Mutations in a nanobody directed at a Burkholderia UspA domain protein

A methionine sharing a helical stretch with three phenylalanines marked the site on the target, a UspA domain protein from Burkholderia. The binder was a nanobody (VHH) of 121 residues. All structures and binding changes came from a computational model that judged predicted interfaces, and none was measured.

Target sequence: MYSLILTALDGSPSSEFAFNEAFMIASLAKASLLAISVVERAASPVDPGLPFAEVDTGRPGPQVVARALERARNICATYDVPCIARAVDSCGDGVAATIVRVAAEQGADLIVAGTRGTHGLHRHWLGSVAEQLMRTAGCPVLLVRLPAGLCGSTG

Starting nanobody: QVQLVESGGGSVQAGGSLRLSCAASGYTLSNYIVAWFRQAPGKGDERVAVIFSRYGMPNYADSVKGRFTISQDNAKNTVYLQMNSLKPEDTALYYCASESYLALLLNPENWGQGTQVTVSS

Folding the sequences together gives this model.
């Protein structure tokens, strides 16, 4: 059915649940899994006059990314699912564009991604990455939502 | 108050069967990956069976494939390990562990004390 499934990891529970789904599909289909973490580099070193603590981008730190990729490698090894898990530079393109580029370059035939969408009282829309994947991906996209009670609502 | 309790161990002759239970209190096992491990004398820990409880998706070590079956009963919040065609080399302390989300049980959040299985030739 599928031969190469791409999933994106950012260390969040949403992305880890999406990985679980991608992993299950890959195991059942005997497909390979490509787990990537998109990294956005700073344009230049921090100004020497500013404390490092002021550079809080809200994105996961390098340790969180490394741990997520290591977890992906380990479960794939446990279940004998062929797997590459790596960080990928966005090269200024944004997260969704990077995912689509890598999927095209590697020949992925399914992208599995988490949502940043709401479950509740706010507008019912997908996160910007998930929405962009739906618009621009050249292969099927499976969006995975967290089960109720595992993450705070967006309200 | 979060607890895993194993039971069902004991002594059996080679070729016999045992069923181990891993009962959880203080949390819902169906939200976790649950594994059975064993530790034989002089050996490290071996993961013998694992189940993605949400998906009901088991996996087994080659040494036990076809002989052991992991299953779950969500109503009892319990995971079982049915061990058939037991061999003397299956003698070990058996224990269960759980991890949430994408858990490869590298750092189990909860594990039990273990139950001894002894298989005589």
């Amino acid at each position: 059915m599928y031969s190469l499934i791409l999933t994106a990891l950012d260390g969040s529970p949403s992305s880890e649940f999406a990985f679980n789904e991608a992993f299950m599909i890959a195991s059942l289909a005997k497909a390979s899994l490509l787990a990537i973490s998109v990294v956005e580099r700073a344009a230049s070193p921090v100004d020497p006059g500013l404390p490092f603590a002021e550079v809080d981008t809200g994105r996961p730190g390098p340790q969180v990314v490394a741990r997520a990729l290591e977890r992906a490698r380990n479960i794939c090894a446990t279940y004998d699912v062929p797997c590459i898990a790596r960080a990928v530079d966005s090269c200024g393109d944004g997260v969704a564009a990077t995912i689509v580029r890598v999927a095209a370059e590697q020949g992925a035939d399914l992208i599995v991604a988490g949502t940043r969408g709401t479950h509740g009282l706010h507008r019912h829309w997908l996160g910007s990455v998930a929405e962009q994947l739906m618009r621009t991906a050249g292969c099927p996209v499976l969006l995975v939502r967290l089960p109720a009670g595992l993450c705070g609502s967006t309200g | 108050q979060v607890q895993l309790v194993e039971s069902g161990g004991g002594s059996v002759q080679a070729g016999g069967s045992l069923r181990l239970s891993c009962a959880a209190s203080g949390y819902t096992l169906s939200n976790y990956i649950v594994a059975w491990f064993r530790q034989a004398p002089g050996k490290g820990d071996e993961r013998v069976a694992v189940i993605f409880s949400r998906y009901g998706m088991p996996n087994y070590a080659d040494s036990v494939k076809g002989r052991f079956t992991i299953s779950q009963d969500n109503a009892k919040n319990t995971v079982y390990l049915q061990m058939n065609s037991l061999k003397p080399e299956d003698t070990a302390l058996y224990y269960c562990a759980s991890e949430s989300y994408l858990a490869l049980l590298l750092n189990p959040e909860n594990w039990g004390q273990g139950t001894q299985v002894t298989v005589s030739s």

Numbering runs sequentially along each chain and follows no antibody scheme. At the start, CDR2 lay against that methionine, target M24, and against target F17, E21, F23, I75 and Y79. CDR3 bridged the target's helical stretches around F19 and I75, and framework R47 hydrogen bonded to target T78. Each variant was made from, and compared with, the best design up to that point, called the working design.

1. L to I at position 106, in CDR3, gave a poorer predicted binder. The leucine had only grazed target N74, and the variant could not be placed reliably. Branching closer to the backbone may have suited the loop less well, but the contacts did not explain the loss.

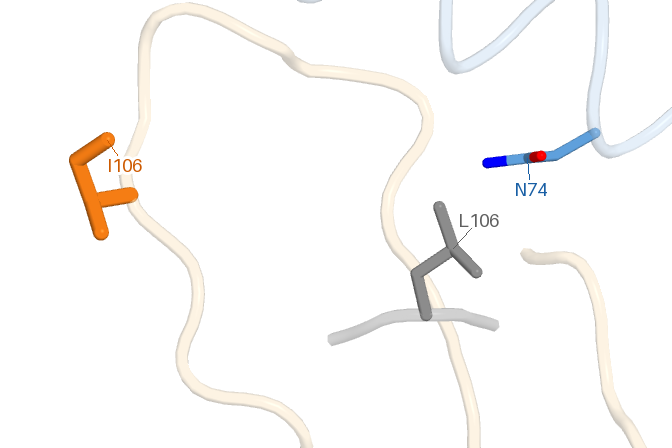
L to I at position 106, laid onto the earlier design's pose beside target N74, with the old side chain gray, the new one orange and the target residue blue. Each close-up shows one of several predicted models, with close polar atoms joined by dashes; the discussion ignores those that don't recur across predictions.

2. N to A at position 59, in CDR2, left predicted binding about the same, and N59 was kept. The asparagine had rested against target Y79. Its amide may have contributed little, although the variant's pose was too uncertain to show what alanine did there.

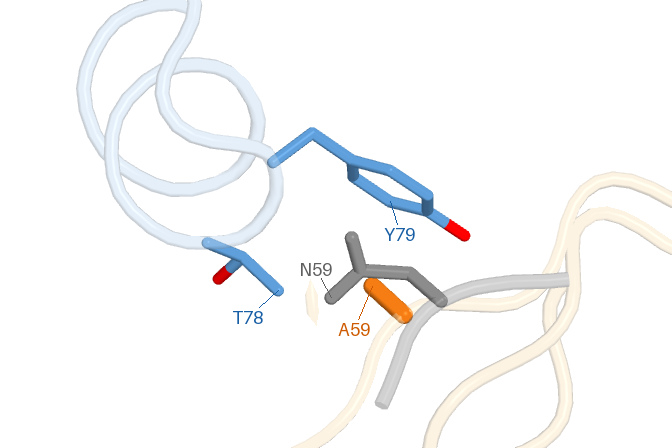
N to A at position 59, with target T78 and Y79.

3. L to I at position 102 and A to L at position 103, both in CDR3, produced a predicted gain and entered the working design. L102 had contacted target E16, F19, R71 and I75. In a shifted pose, I102 lay against target F19, N20, F23, M24 and I75, and its backbone hydrogen bonded to target N20. Where A103 had lacked a steady partner, L103 reached target L9, E16, F19, R71 and A72. Elsewhere, binder R47 moved its hydrogen bond from target T78 to Y79, and CDR2 exchanged contacts with target F17 and I75 for new ones with M24 and L28. Fuller burial of the nonpolar surface around target F19 probably helped, though neither mutation could be credited alone.

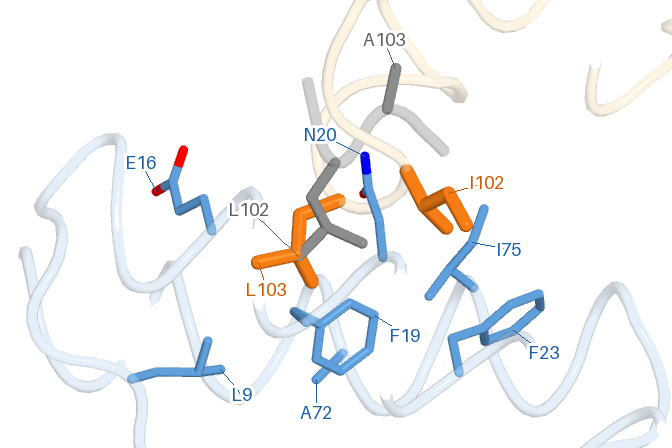
L to I at position 102 and A to L at position 103, with target L9, E16, F19, N20, F23, A72 and I75.

4. S to R at position 100, in CDR3, was level by the score and was not adopted. Both residues touched target L150 and made a backbone hydrogen bond to target N20. Arginine added a hydrogen bond to the backbone of target L150, perhaps worth too little to offset ordering so flexible a side chain.

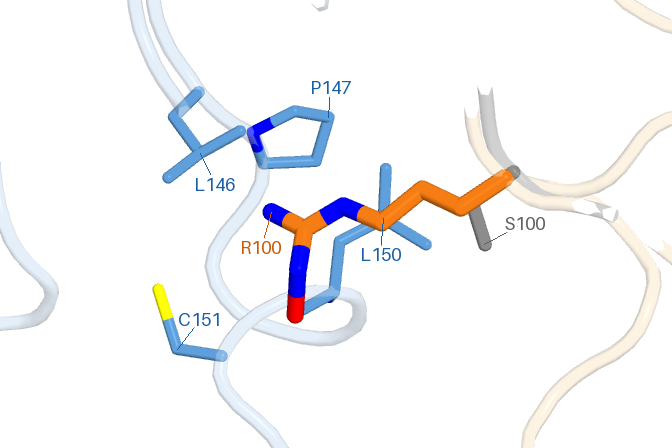
S to R at position 100, with target L146, P147, L150 and C151.

5. M to Y at position 57, in CDR2, was combined with S to R at position 100 and L to G at position 104, in CDR3. This variant was more likely to bind, by the model, and became the working design. Y57 kept the methionine's contacts with target M24 and L28, and R100 kept the serine's with target N20 and L150. G104 gave up the leucine's contact with target R71. Since R100 alone had been neutral, the other mutations were likelier contributors, but neither was isolated and the contacts did not account for the gain.

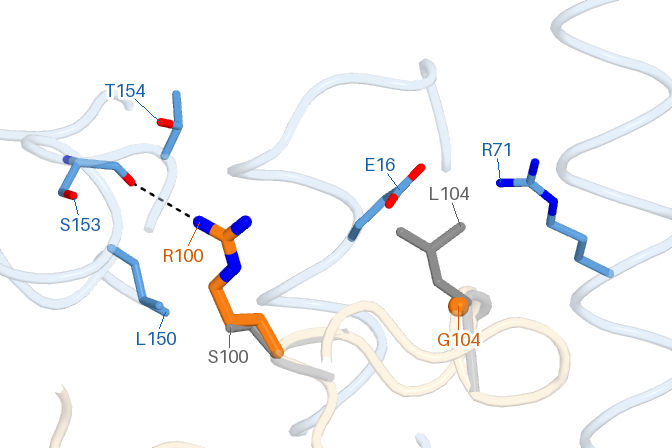
S to R at position 100 and L to G at position 104, with target E16, R71, L150, S153 and T154.

6. Y to A at position 101, in CDR3, caused a large predicted loss. The tyrosine had covered target P13, E16 and F17, whereas alanine only brushed target E16 and N20. Binder L103 also lost touch with target L9. Proline and phenylalanine rings make good partners for an aromatic side chain, and a methyl group was probably too small to reach them.

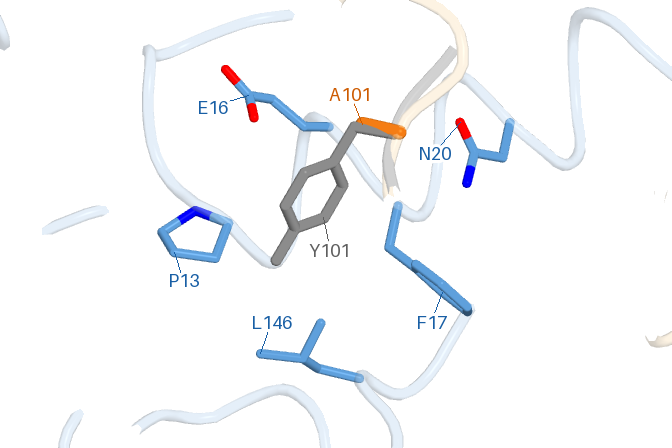
Y to A at position 101, with target P13, E16, F17, N20 and L146.

7. R to S at position 100, a return to the starting residue, made no appreciable difference to predicted binding, so R100 stayed. Serine preserved the contact with target L150 and the backbone hydrogen bond to target N20. As in variant 4, the length and charge of arginine appeared dispensable.

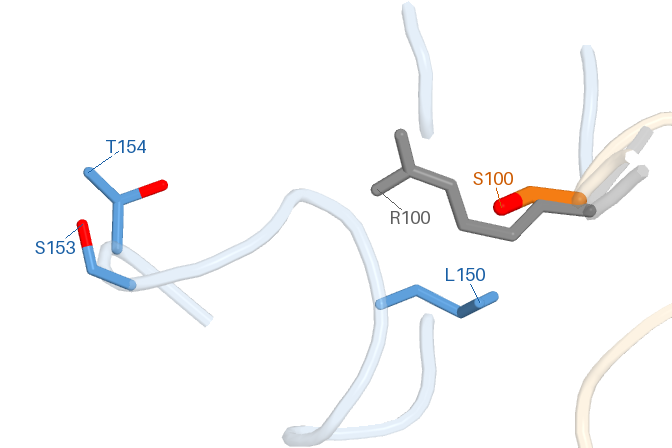
R to S at position 100, with target L150, S153 and T154.

8. L to W at position 103 was inferior by the score. Tryptophan still met target E16, F19 and R71 but lost the leucine's contacts with target L9 and A72. The pose shifted, bringing binder N31 to target L150 and binder I33 and F52 to target N20. Target E21 lost its salt bridge with binder R54 and its hydrogen bond with binder Y55, which also left target M24. The indole seemed too bulky for the space leucine had filled, and accommodating it may have displaced CDR2.

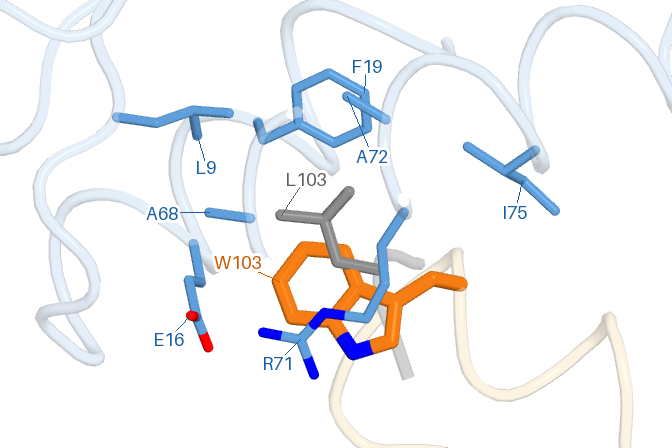
L to W at position 103, with target L9, E16, F19, A68, R71, A72 and I75.

9. With F to I at position 52, in CDR2, the nanobody was less likely to bind, by the model. Phenylalanine had spanned target F23 and M24, while isoleucine reached only M24. The shorter aliphatic side chain apparently could not replace the contact between aromatic rings.

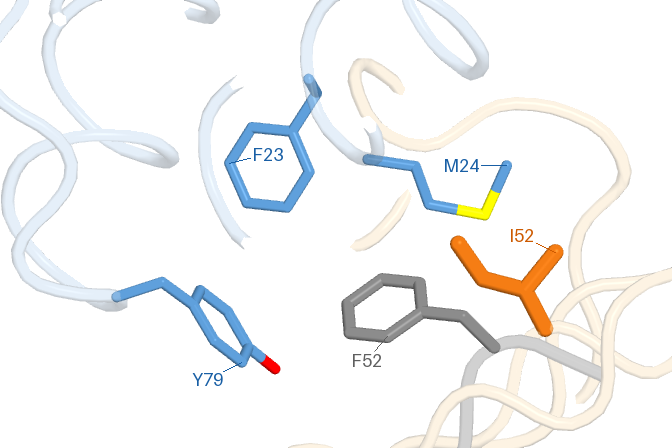
F to I at position 52, with target F23, M24 and Y79.

10. F to G at position 52 gave a far poorer predicted binder. With the side chain that had covered target F23 and M24 removed, the model found no dependable pose. The order of phenylalanine, then isoleucine, then glycine suggested that this position needed nonpolar bulk, preferably a ring.

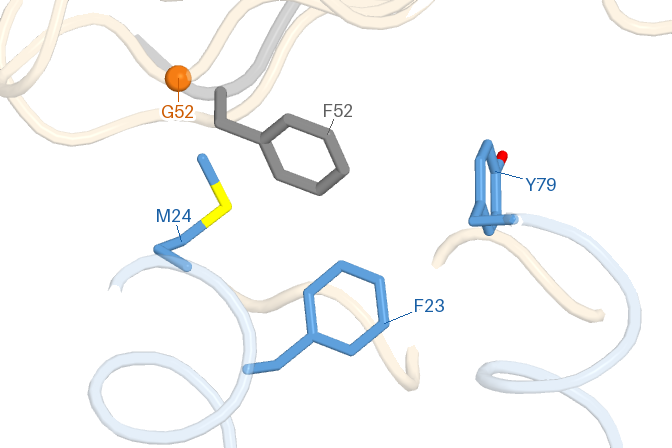
F to G at position 52, with target F23, M24 and Y79.

11. L to E at position 103 brought a large predicted loss. Leucine had sat among target L9, E16, F19, R71 and A72, and the variant's placement was unresolved. Although target R71 offered a positive charge, a carboxylate would probably have been costly to bury among nonpolar groups and close to target E16.

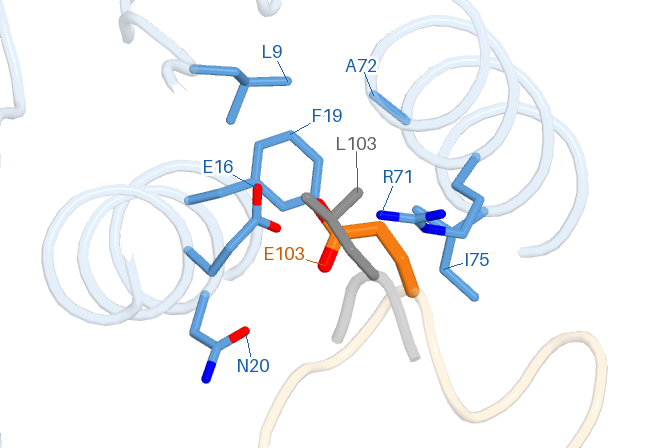
L to E at position 103, with target L9, E16, F19, N20, R71, A72 and I75.

12. Y to S at position 55, in CDR2, together with Y to G at position 101, was inferior by the score. Y55 had hydrogen bonded to target E21 and leaned on E21 and M24, but serine only skimmed M24. G101 left the patch at target P13, E16 and F17 and scarcely reached target N20, and binder L103 lost target L9. Binder R47 gained a salt bridge with target D80 and engaged target T78, including a hydrogen bond to its backbone. This may have softened the loss relative to variant 6, though the effects of the two mutations could not be separated.

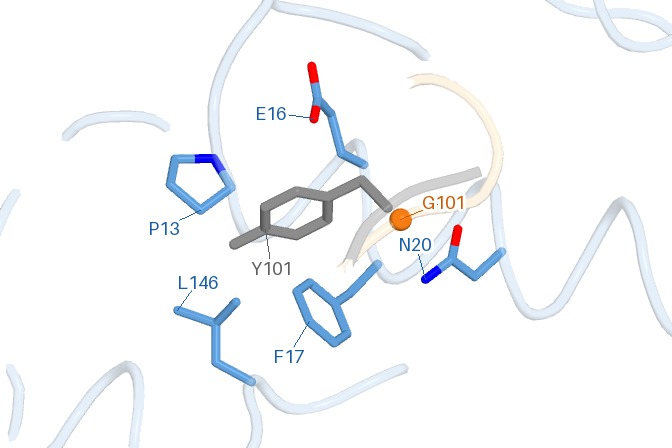
Y to G at position 101, with target P13, E16, F17, N20 and L146.

13. After L to F at position 106, the nanobody was about as likely to bind, by the model, and leucine was retained. In the working design, L106 now lay against target N74 and I75. Phenylalanine kept these and added target T78, while binder L105 gained target I75. The position seemed to have room for a ring but to draw no benefit from the wider contact.

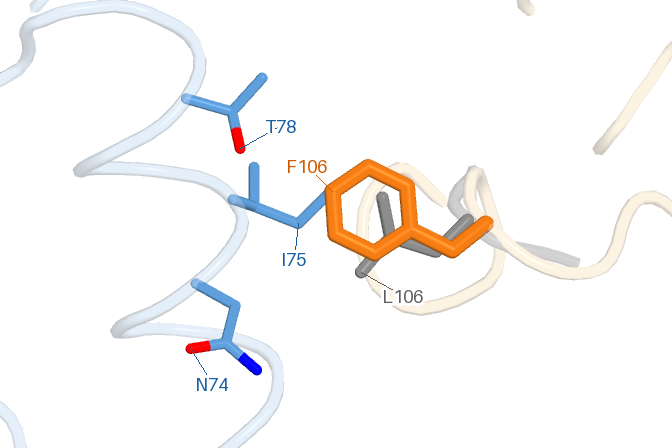
L to F at position 106, with target N74, I75 and T78.

14. P to T at position 58, in CDR2, was superior by the score and was carried forward. Neither residue made steady contact with the target. Nearby, binder F52 gained target N20 and binder Y57 lost target L28. Releasing the proline's backbone constraint may have let CDR2 settle differently, but the contacts offered no clear explanation.

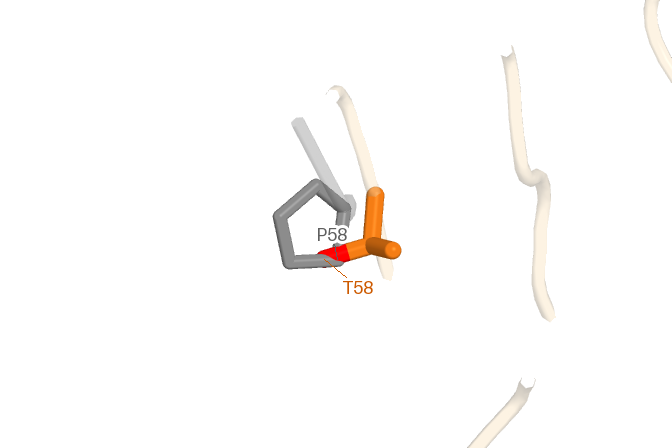
P to T at position 58, with no target residue close enough to be drawn.

15. Y to T at position 57 and L to M at position 106 together gave a predicted loss. Y57 had by now come to lie on target F23 and M24, and threonine kept only M24. M106 held target I75 but lost N74. Binder F52 traded target N20 for Y79, and binder I102 gained target M24. Thinner coverage at either mutated position could have been responsible.

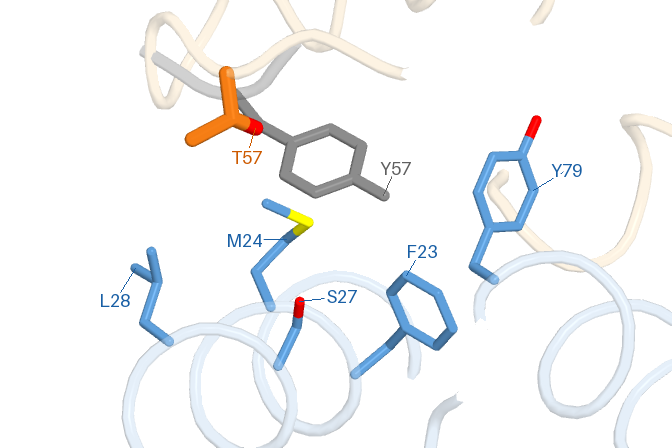
Y to T at position 57, with target F23, M24, S27, L28 and Y79.

16. L to F at position 105, in CDR3, made the nanobody far less likely to bind, by the model. Leucine had sat against target Y79, whereas phenylalanine made only glancing contact with target I75 and Y79. A hydrogen bond gained between binder R47 and target Y79 did not compensate. The rigid ring may have fitted poorly, although the contact changes were modest for so large a loss.

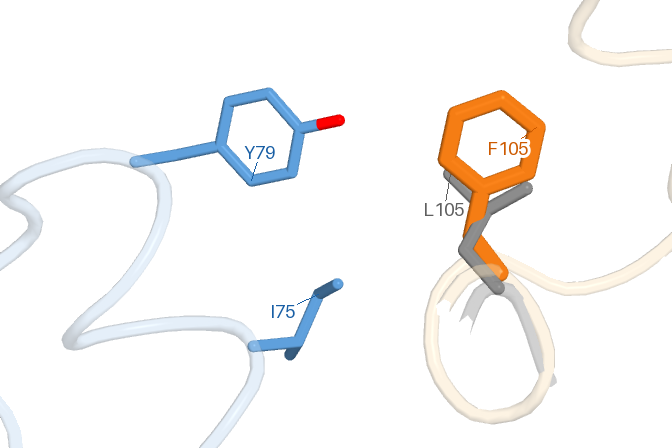
L to F at position 105, with target I75 and Y79.

17. I to G at position 102 was far inferior by the score. Isoleucine had nestled against target F19, N20 and F23 while its backbone hydrogen bonded to N20, and no reliable pose emerged for the variant. Glycine removed that nonpolar bulk and may also have loosened the backbone that formed the bond.

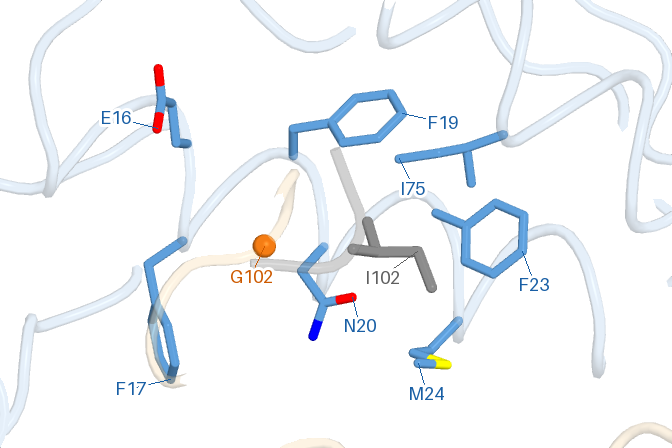
I to G at position 102, with target E16, F17, F19, N20, F23, M24 and I75.

18. R to V at position 100 yielded a better predicted binder, which became the working design. Valine kept the contact with target L150 and the backbone hydrogen bond to target N20, and it also reached target F17. Binder F52 lost its contact with target N20. Serine and arginine had been interchangeable here, so the gain plausibly came from setting a compact hydrophobic group against two nonpolar target side chains.

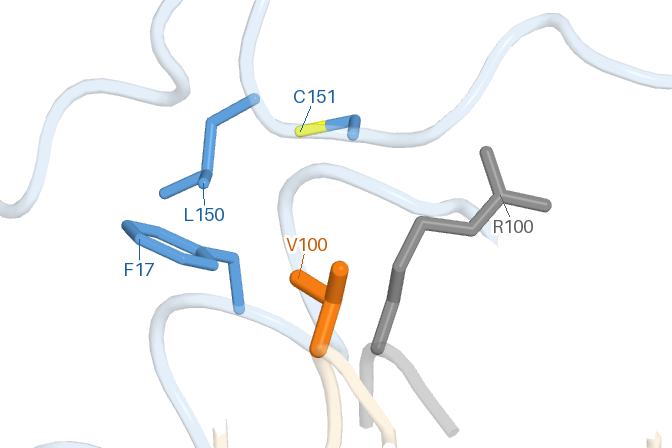
R to V at position 100, with target F17, L150 and C151.

Variant 18 was the best design overall, a far better predicted binder than the starting nanobody, and its interface was modelled with confidence. It differed from the start by Y57 and T58 in CDR2 and by V100, I102, L103 and G104 in CDR3.

Final nanobody: QVQLVESGGGSVQAGGSLRLSCAASGYTLSNYIVAWFRQAPGKGDERVAVIFSRYGYTNYADSVKGRFTISQDNAKNTVYLQMNSLKPEDTALYYCASEVYILGLLNPENWGQGTQVTVSS

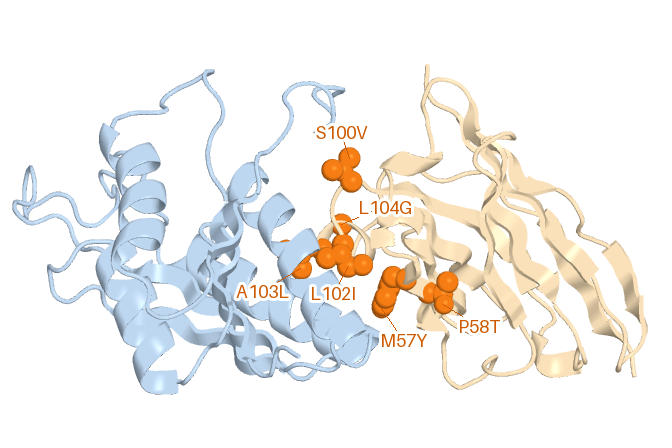
The whole final complex, with the target pale blue, the binder pale orange and the side chains that differ from the start as orange spheres.

For this target, the predictions favored a hydrophobic CDR3 core with side chains of closely fitted size. This meant valine at position 100 against target F17 and L150, tyrosine at 101 over target P13, E16 and F17, isoleucine at 102 against target F19, F23 and I75, and leucine at 103 among target E16, F19, R71 and I75. The loop's backbone supplied polar anchors, hydrogen bonding to target N20 from positions 100 and 102 and to target R71 from 103.

In CDR2, the model favored aromatic residues around target M24, most clearly F52. Support for Y55, which hydrogen bonded to target E21, and for Y57 came only from combined mutations. Threonine was preferred to proline at 58, leucine suited 105, and either leucine or phenylalanine served at 106. Binder R47, V50 and N59 covered target Y79, although N59 appeared replaceable. The predictions weighed most heavily against stripping the side chains at 52, 101 or 102, placing a negative charge at 103, or putting phenylalanine at 105, and less heavily against tryptophan at 103 and isoleucine at 52 or 106.